# Fitting a helical minibinder to a DUF2283 domain

How can a small helical protein grip a surface where acidic side chains lie among exposed hydrophobic ones? Covering nonpolar groups is usually favorable, but stripping water from a nearby charge is costly unless a new partner replaces it. A site on a bacterial DUF2283 domain-containing protein, formed mostly by strands and loops, poses this problem for a 71-residue minibinder.

Target sequence: METIRATIEWTPEIDRFVLWNDDLAGRAFVPEPFGDVTDNLLLELDEHEQETGRIVGVELAILEFDRWDDLPKLDLLWQLPGQEPLPLDELLRREQRRLRQQVARAASPA

Starting binder: SLAERIRRIAERLEEMIEAGELSEKLDELLEELRERFSKASLEDISANPREYIRLLASFARVFERERRKNQ

Co-folded model of the target and the binder:
């Protein structure tokens, strides 16, 4: 099973959470047509705007973090810095727990 | 509310697009974003919040791709 070294980019003001493939940083990726329901995979494009078949990243809406398991099944592992490689769904569930802890901590006077 | 948060995100994205250098594609994106959200009431958004969240995600993806082309 292939392992992707990954980094998280968090931009809450526009509701974006992106899991980037570090090996493809800066590569062009497919845009969504206007008004279409987006799929969550950012697919690499070559210099002629044709899909190469590689995944540049996984993009998720923060407002839908409870539904981050709606992604297509992939036979890939994703590895954040200093952590073990995980299947995408397990990595996202862990990130969901971390976000819930941040919300709970912010609501506490502690 | 969720609908108010969605509308605020759309407004923030519009501001971010306007703050950068515009291109023909970004002009089209800005026009479409305004068209879709100027006519959407909070009731419209509340009825189908996932549709609007996904629409904003698609606009943000196009914005990021175009921004990378310009820089």
């Amino acid at each position: 099973m292939e392992t992707i070294r990954a980094t998280i980019e968090w931009t809450p003001e526009i509701d974006r959470f992106v899991l980037w493939n570090d090996d493809l940083a800066g590569r062009a990726f497919v845009p969504e047509p206007f008004g279409d329901v987006t799929d969550n995979l950012l697919l690499e494009l070559d210099e002629h705007e044709q899909e190469t078949g590689r995944i540049v990243g996984v993009e998720l809406a923060i407002l839908e973090f409870d539904r981050w398991d709606d992604l297509p099944k992939l036979d890939l592992l994703w590895q954040l810095p200093g952590q073990e490689p995980l299947p995408l769904d397990e990595l996202l569930r862990r990130e969901q727990r971390r976000l819930r802890q941040q919300v709970a901590r912010a609501a506490s006077p502690a | 509310s969720l609908a108010e948060r969605i509308r605020r995100i759309a407004e923030r994205l519009e501001e971010m697009i306007e703050a950068g250098e515009l291109s023909e594609k970004l002009d089209e994106l800005l026009e479409e974003l305004r068209e879709r959200f100027s006519k959407a009431s909070l009731e419209d958004i509340s009825a189908n919040p996932r549709e609007y969240i996904r629409l904003l995600a698609s606009f943000a993806r196009v914005f990021e791709r175009e921004r990378r082309k310009n820089q």

All structures and outcomes here are computed, and none has been confirmed by experiment. Each variant is compared with the parent sequence, the best design up to that point. Edits always refer to the binder, and target residues are identified as such.

## The two helices facing the target

Arg5Leu in helix 1 with Ser58Lys in helix 4 gives a large predicted loss. In the parent sequence, Arg5 grazes target Leu63, and Ser58 lies lightly against target Glu32, Pro33 and Gly35. The variant cannot be placed reliably on the target. Lysine may be too long for the space, but either edit could be responsible.

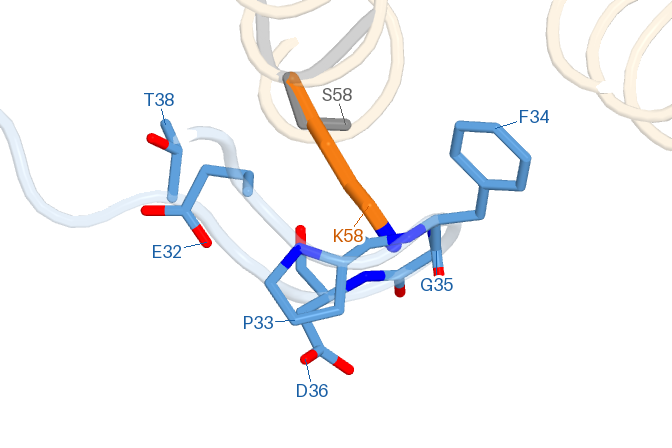
Ser58Lys is laid onto the parent's pose near target Glu32, Pro33 and Gly35, with the old side chain gray, the new one orange and target residues blue. Throughout, dashed lines are the polar contacts of just the one model drawn; the text counts only contacts that most of the models share.

With Arg12Asn and Ala57Gln, predicted affinity is higher. In helix 1, Arg12 rests on target Glu13 and Ile14, whereas asparagine hydrogen-bonds to the backbone of that Glu13. In helix 4, Ala57 hardly reaches target Glu59, while glutamine bonds to the backbone of target Asp15 and lies against target Ala61. Both amides plausibly help by satisfying backbone polar groups, though their shares cannot be separated. This variant becomes the parent sequence.

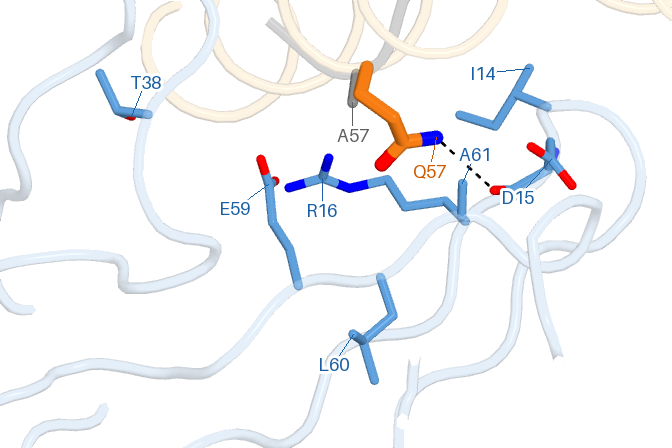
Ala57Gln is shown with target Asp15, Glu59 and Ala61.

Leu13Tyr with Glu64Ile comes out behind in the prediction. Tyrosine keeps the leucine's contact with target Ile14, although binder Met16 loses its own. In helix 4, isoleucine removes a negative charge near target Glu9, retains target Trp20 and also touches target Arg16. Relieving that apparent repulsion is not enough to make the pair favorable.

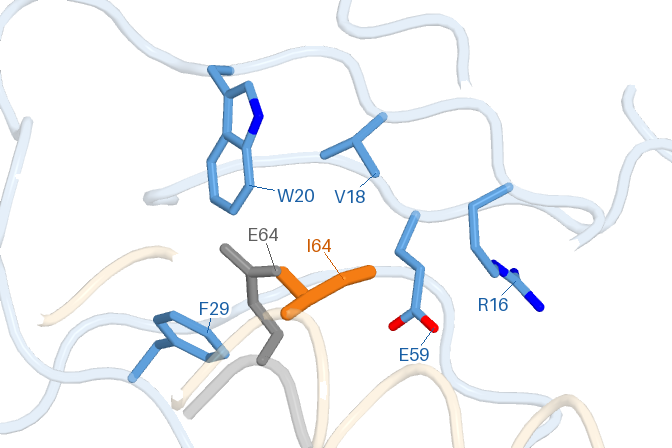
Glu64Ile is shown with target Arg16 and Trp20.

## Helix 4 and the target's strands

A large predicted loss follows Arg50Tyr and Arg61Met. Arg50 forms a salt bridge with target Glu64, which tyrosine reduces to a hydrogen bond. Arg61 pairs with target Glu32 and Glu59, while methionine only lies against target Phe29 and Pro31. The binder shifts, and its Gln57 loses the backbone bond. Removing both cations from an acidic surface is a likely cause.

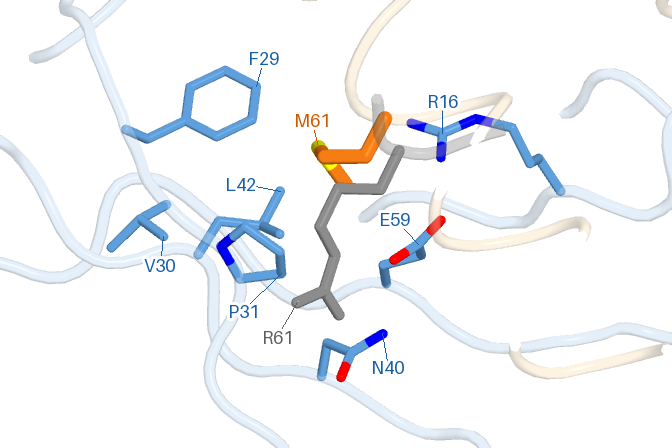
Arg61Met is shown with target Phe29, Pro31 and Glu59.

Ala60Thr alone is expected to hurt. Alanine sits against target Arg16, whereas threonine contacts target Ile14, and binder Gln57 again loses its backbone bond. The branched side chain may fit poorly here and disturb its neighbors.

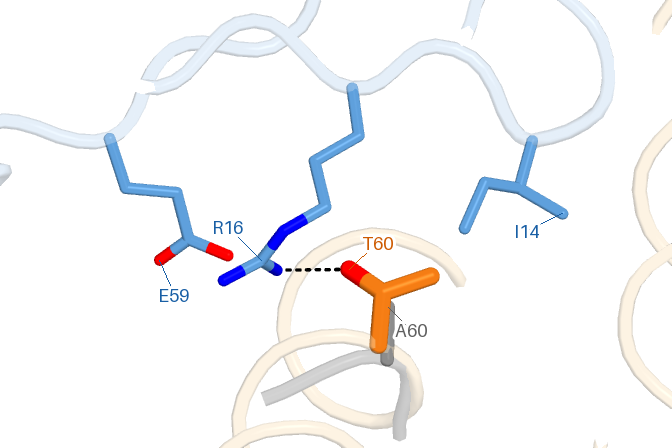
Ala60Thr is shown with target Ile14 and Arg16.

## Around the target's Ile14 and Leu63

Predicted affinity is lower with Ile9Met and Ile53Gly. In helix 1, methionine keeps the isoleucine's contacts with target Ile14, Asp15 and Leu63 and adds target Glu13. In helix 4, glycine gives up the packing of Ile53 against target Leu63 and Glu64. Lost nonpolar contact and glycine's poor helix propensity could explain the result, so methionine cannot be judged separately.

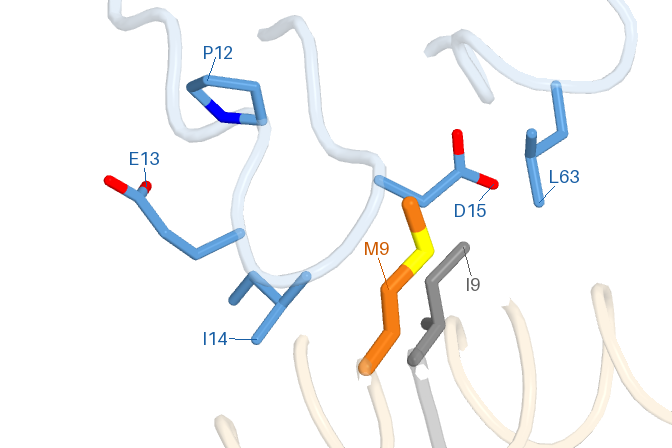
Ile9Met is shown with target Glu13, Ile14, Asp15 and Leu63.

Leu13Asp with Phe59Gln falls far behind in the prediction, leaving no dependable bound arrangement. In the parent sequence, Leu13 covers target Ile14 and Phe59 meets target Phe34. Both edits put polar groups against hydrophobic partners, which probably makes burial costly.

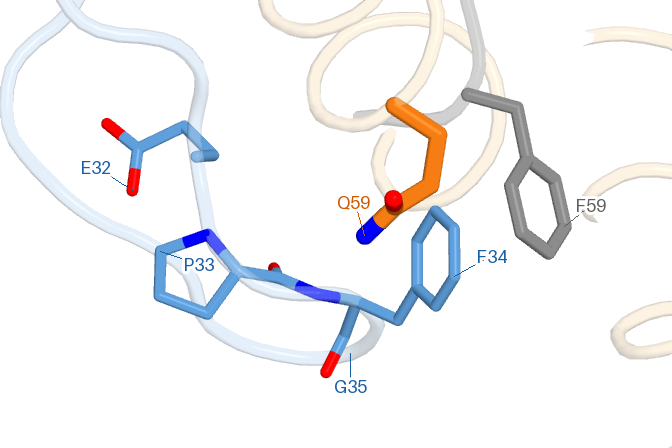
Phe59Gln is laid onto the parent's pose beside target Pro33 and Phe34.

## Polar contacts in the middle of helix 4

Gln57Asn and Arg61Lys bring a large predicted loss, although each preserves its chemical class. Asparagine bonds to target Arg16 in place of the Asp15 backbone. Lysine bonds to target Asn40 but lacks the arginine's salt bridges to target Glu32 and Glu59, and the binder moves. Reach and hydrogen-bond geometry appear to matter at one or both positions.

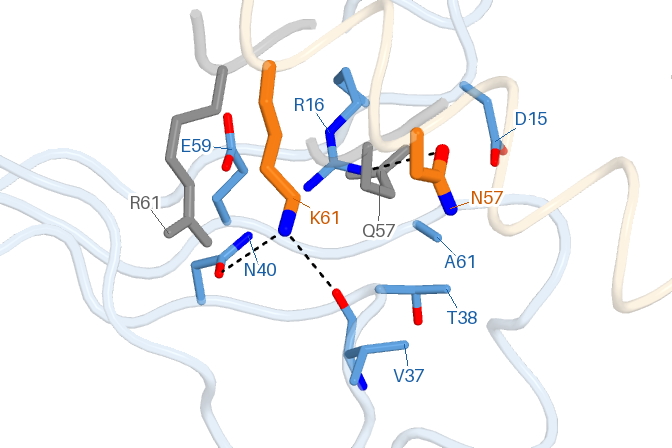
Gln57Asn and Arg61Lys are shown with target Asp15, Arg16, Asn40 and Glu59.

## Helix 1 and the loop at target Ile14

Ile9Lys together with Ile53His is expected to hurt. Lysine keeps the old contacts and adds a hydrogen bond to the backbone of target Pro12. Histidine bonds to target Asp15 and touches target Thr38, but leaves target Leu63 and Glu64. The new bonds may not repay the cost of placing polar groups where isoleucines were packed.

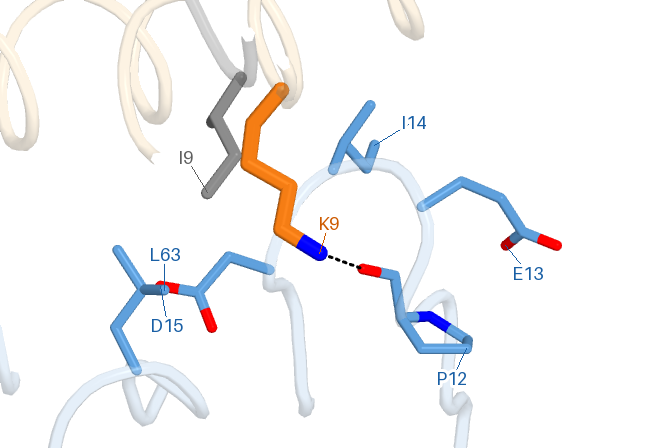
Ile9Lys is shown with target Pro12, Ile14, Asp15 and Leu63.

For Ile9Asp alone, predicted affinity is far lower, and the binder finds no convincing position. A carboxylate here would face the hydrophobic Ile14 and Leu63 of the target and also its negative Asp15. Desolvation and charge repulsion probably act together.

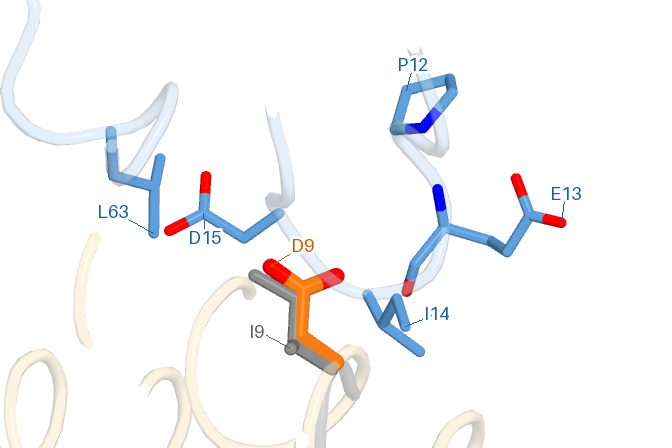
Ile9Asp is laid onto the parent's pose near target Ile14, Asp15 and Leu63.

## Beside the target's Trp20 and Phe29

Glu64Leu produces a predicted loss. The glutamate lies on target Trp20, close to the like charge of target Glu9. Leucine touches target Arg16 instead, and binder Gln57 loses its backbone bond. As with the earlier isoleucine variant, removing this acid brings no predicted benefit, so a nearby like charge is not sufficient reason to replace a residue.

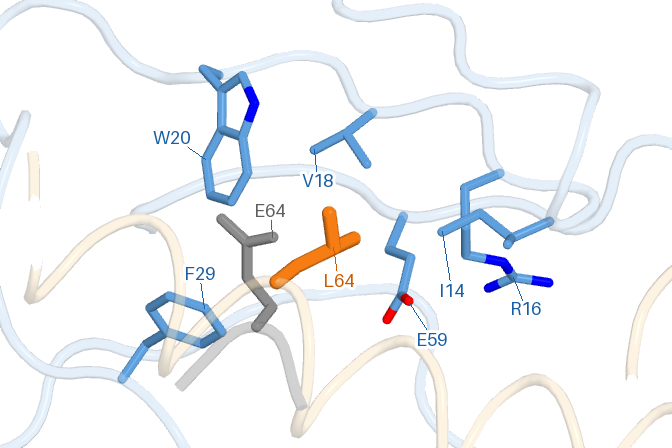
Glu64Leu is shown with target Arg16 and Trp20.

Arg65Glu comes out ahead in the prediction. Glutamate still lies against target Phe29, but loses the arginine's bond to that residue's backbone and its contact with target Pro31. The binder repositions: its Arg50 gains a salt bridge to target Asp36, its Arg5 packs against target Leu63, and its Gln57 switches to the backbone of target Thr38. The local contacts do not explain the gain, which may come from this rearrangement. The edit joins the parent sequence.

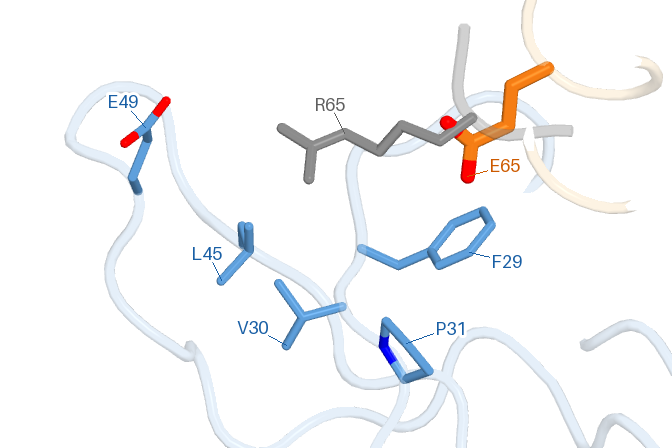
Arg65Glu is shown with target Phe29 and Pro31.

## Packing along helices 1 and 4

Ile9Val with Arg54Lys yields a predicted gain. Valine holds target Ile14 and Asp15 but no longer reaches target Leu63. In helix 4, Arg54 rests on target Val37, while lysine only brushes target Val37 and Thr38. Farther along, binder Arg68 gains a salt bridge to target Glu9. The smaller side chains may let the helices settle differently, though neither edit is tested alone. Both are carried forward.

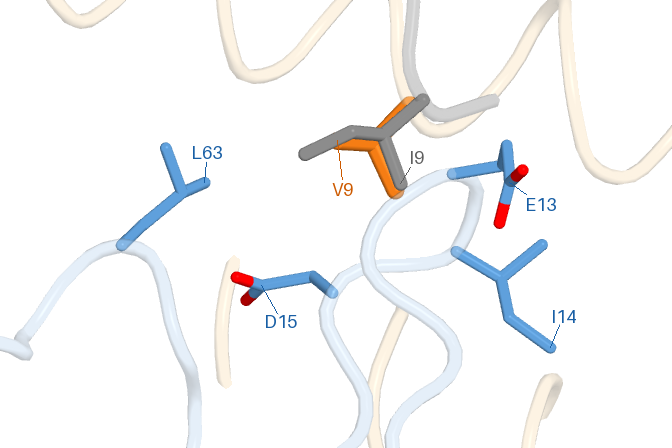
Ile9Val is shown with target Ile14, Asp15 and Leu63.

With Ile6Val and Leu13Arg, both in helix 1, predicted affinity is much lower and no trustworthy complex emerges. Ile6 only skims target Leu63, whereas Leu13 lies directly on target Ile14. Putting a charge on that hydrophobic contact is the likelier cause, consistent with the earlier aspartate variant.

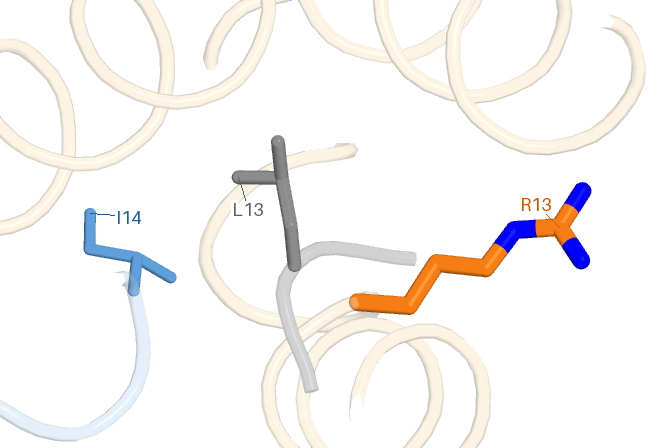
Leu13Arg is laid onto the parent's pose beside target Ile14.

## Binder position 60 and sites outside the interface

Ser38Gly with Ala60Thr gives a large predicted loss. Position 38, in helix 2, has no lasting target contact as either residue. In the current parent sequence Ala60 touches target Ile14, as does threonine, but binder Glu64 loses that contact and binder Arg68 loses its salt bridge. Glycine might add to the penalty by loosening helix 2.

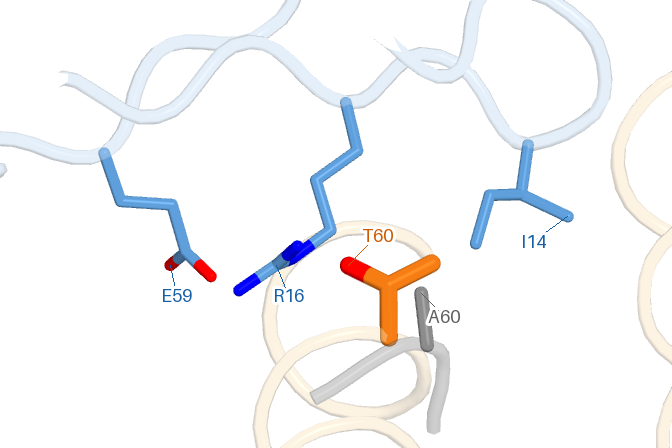
Ala60Thr, from the variant with Ser38Gly, is shown with target Ile14 and Arg16.

Pairing Glu14Ile with Ala60Thr is expected to hurt. Binder position 14, in helix 1, stays clear of the target before and after. Threonine again meets target Ile14, while binder Glu64 and Glu65 lose their contacts with target Ile14 and Phe29, respectively. Crowding at position 60 would fit these changes.

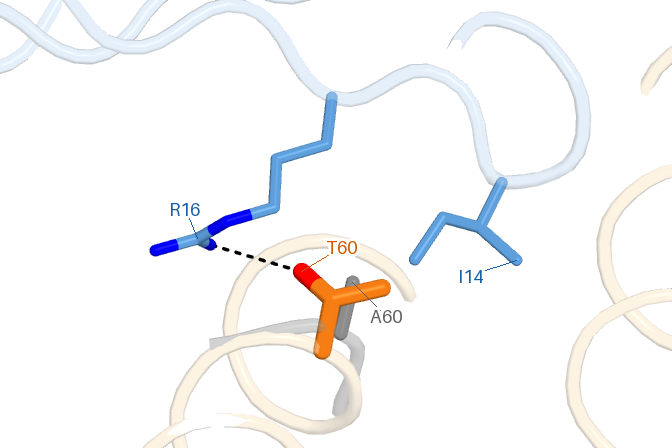
Ala60Thr, from the variant with Glu14Ile, is shown with target Ile14 and Arg16.

Arg8Lys with Ala60Thr also finishes behind in the prediction. Neither residue at position 8 in helix 1 engages the target steadily. Threonine keeps target Ile14 and even hydrogen-bonds to target Arg16. Every variant carrying it has lower predicted affinity, including the single edit, which suggests that alanine's small size suits this position.

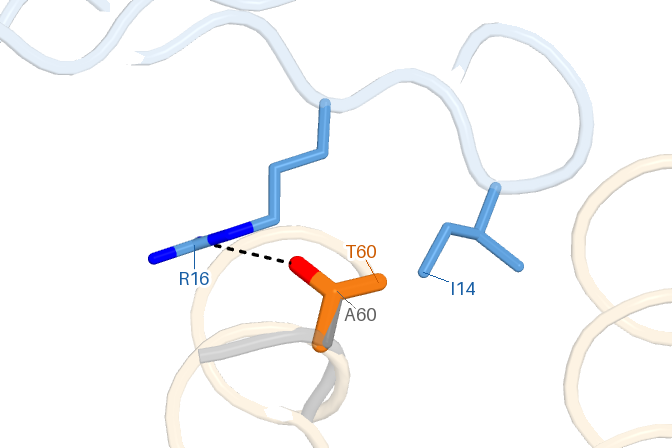
Ala60Thr, from the variant with Arg8Lys, is shown with target Ile14 and Arg16.

## The contact with target Phe29

Glu65Ser leads to a predicted loss. Serine still touches target Phe29, but the binder shifts, its Arg50 loses the salt bridge to target Asp36, and its Ile53 leaves target Thr38. Glutamate thus outperforms both arginine and serine in the predictions, perhaps through its effect on the binder's overall placement. The edit is not kept.

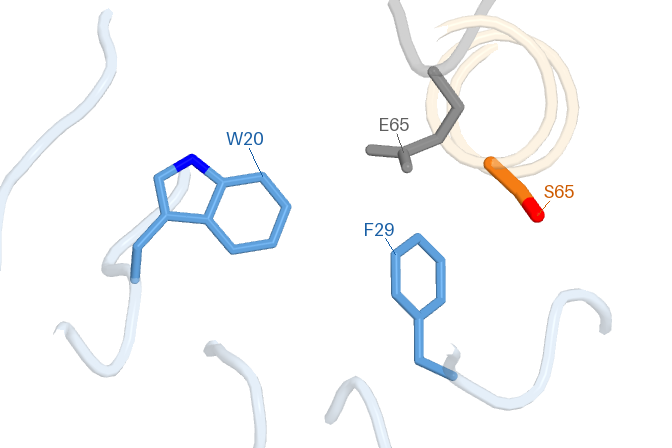
Glu65Ser is shown with target Trp20 and Phe29.

## What this target asks of a binder

The best design carries Ile9Val, Arg12Asn, Arg54Lys, Ala57Gln and Arg65Glu. Its interface is modelled with confidence, and its predicted affinity is far higher than that of the starting binder.

Final binder: SLAERIRRVAENLEEMIEAGELSEKLDELLEELRERFSKASLEDISANPREYIKLLQSFARVFEEERRKNQ

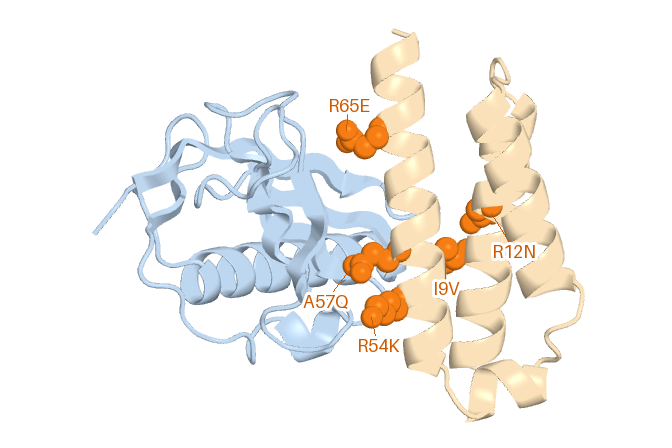
The final complex is shown with the target pale blue, the binder pale orange and the side chains that differ from the start as orange spheres.

The predictions favor a nonpolar cover for target Ile14, supplied by binder Val9, Leu13, Met16, Ala60 and Phe63, with Ile53 against target Leu63. Position 9 suits a branched hydrophobic residue, and position 60 suits a small one.

Around this patch, the favored design uses amides at positions 12 and 57 to bond to the backbone of target Glu13 and Thr38. Arginines meet the acids: binder Arg50 pairs with target Asp36 and Glu64, Arg61 with target Glu59, and Arg68 with target Glu9. Glutamate is preferred over the alternatives tried at binder positions 64 and 65.

The single edits argue against aspartate at binder position 9, threonine at 60, leucine at 64 and serine at 65. With less certainty, the paired edits warn against a charge at 13, glycine or histidine at 53, and replacing Arg61. Throughout, the predictions favor preserving the fit of the whole interface over adding an isolated hydrogen bond.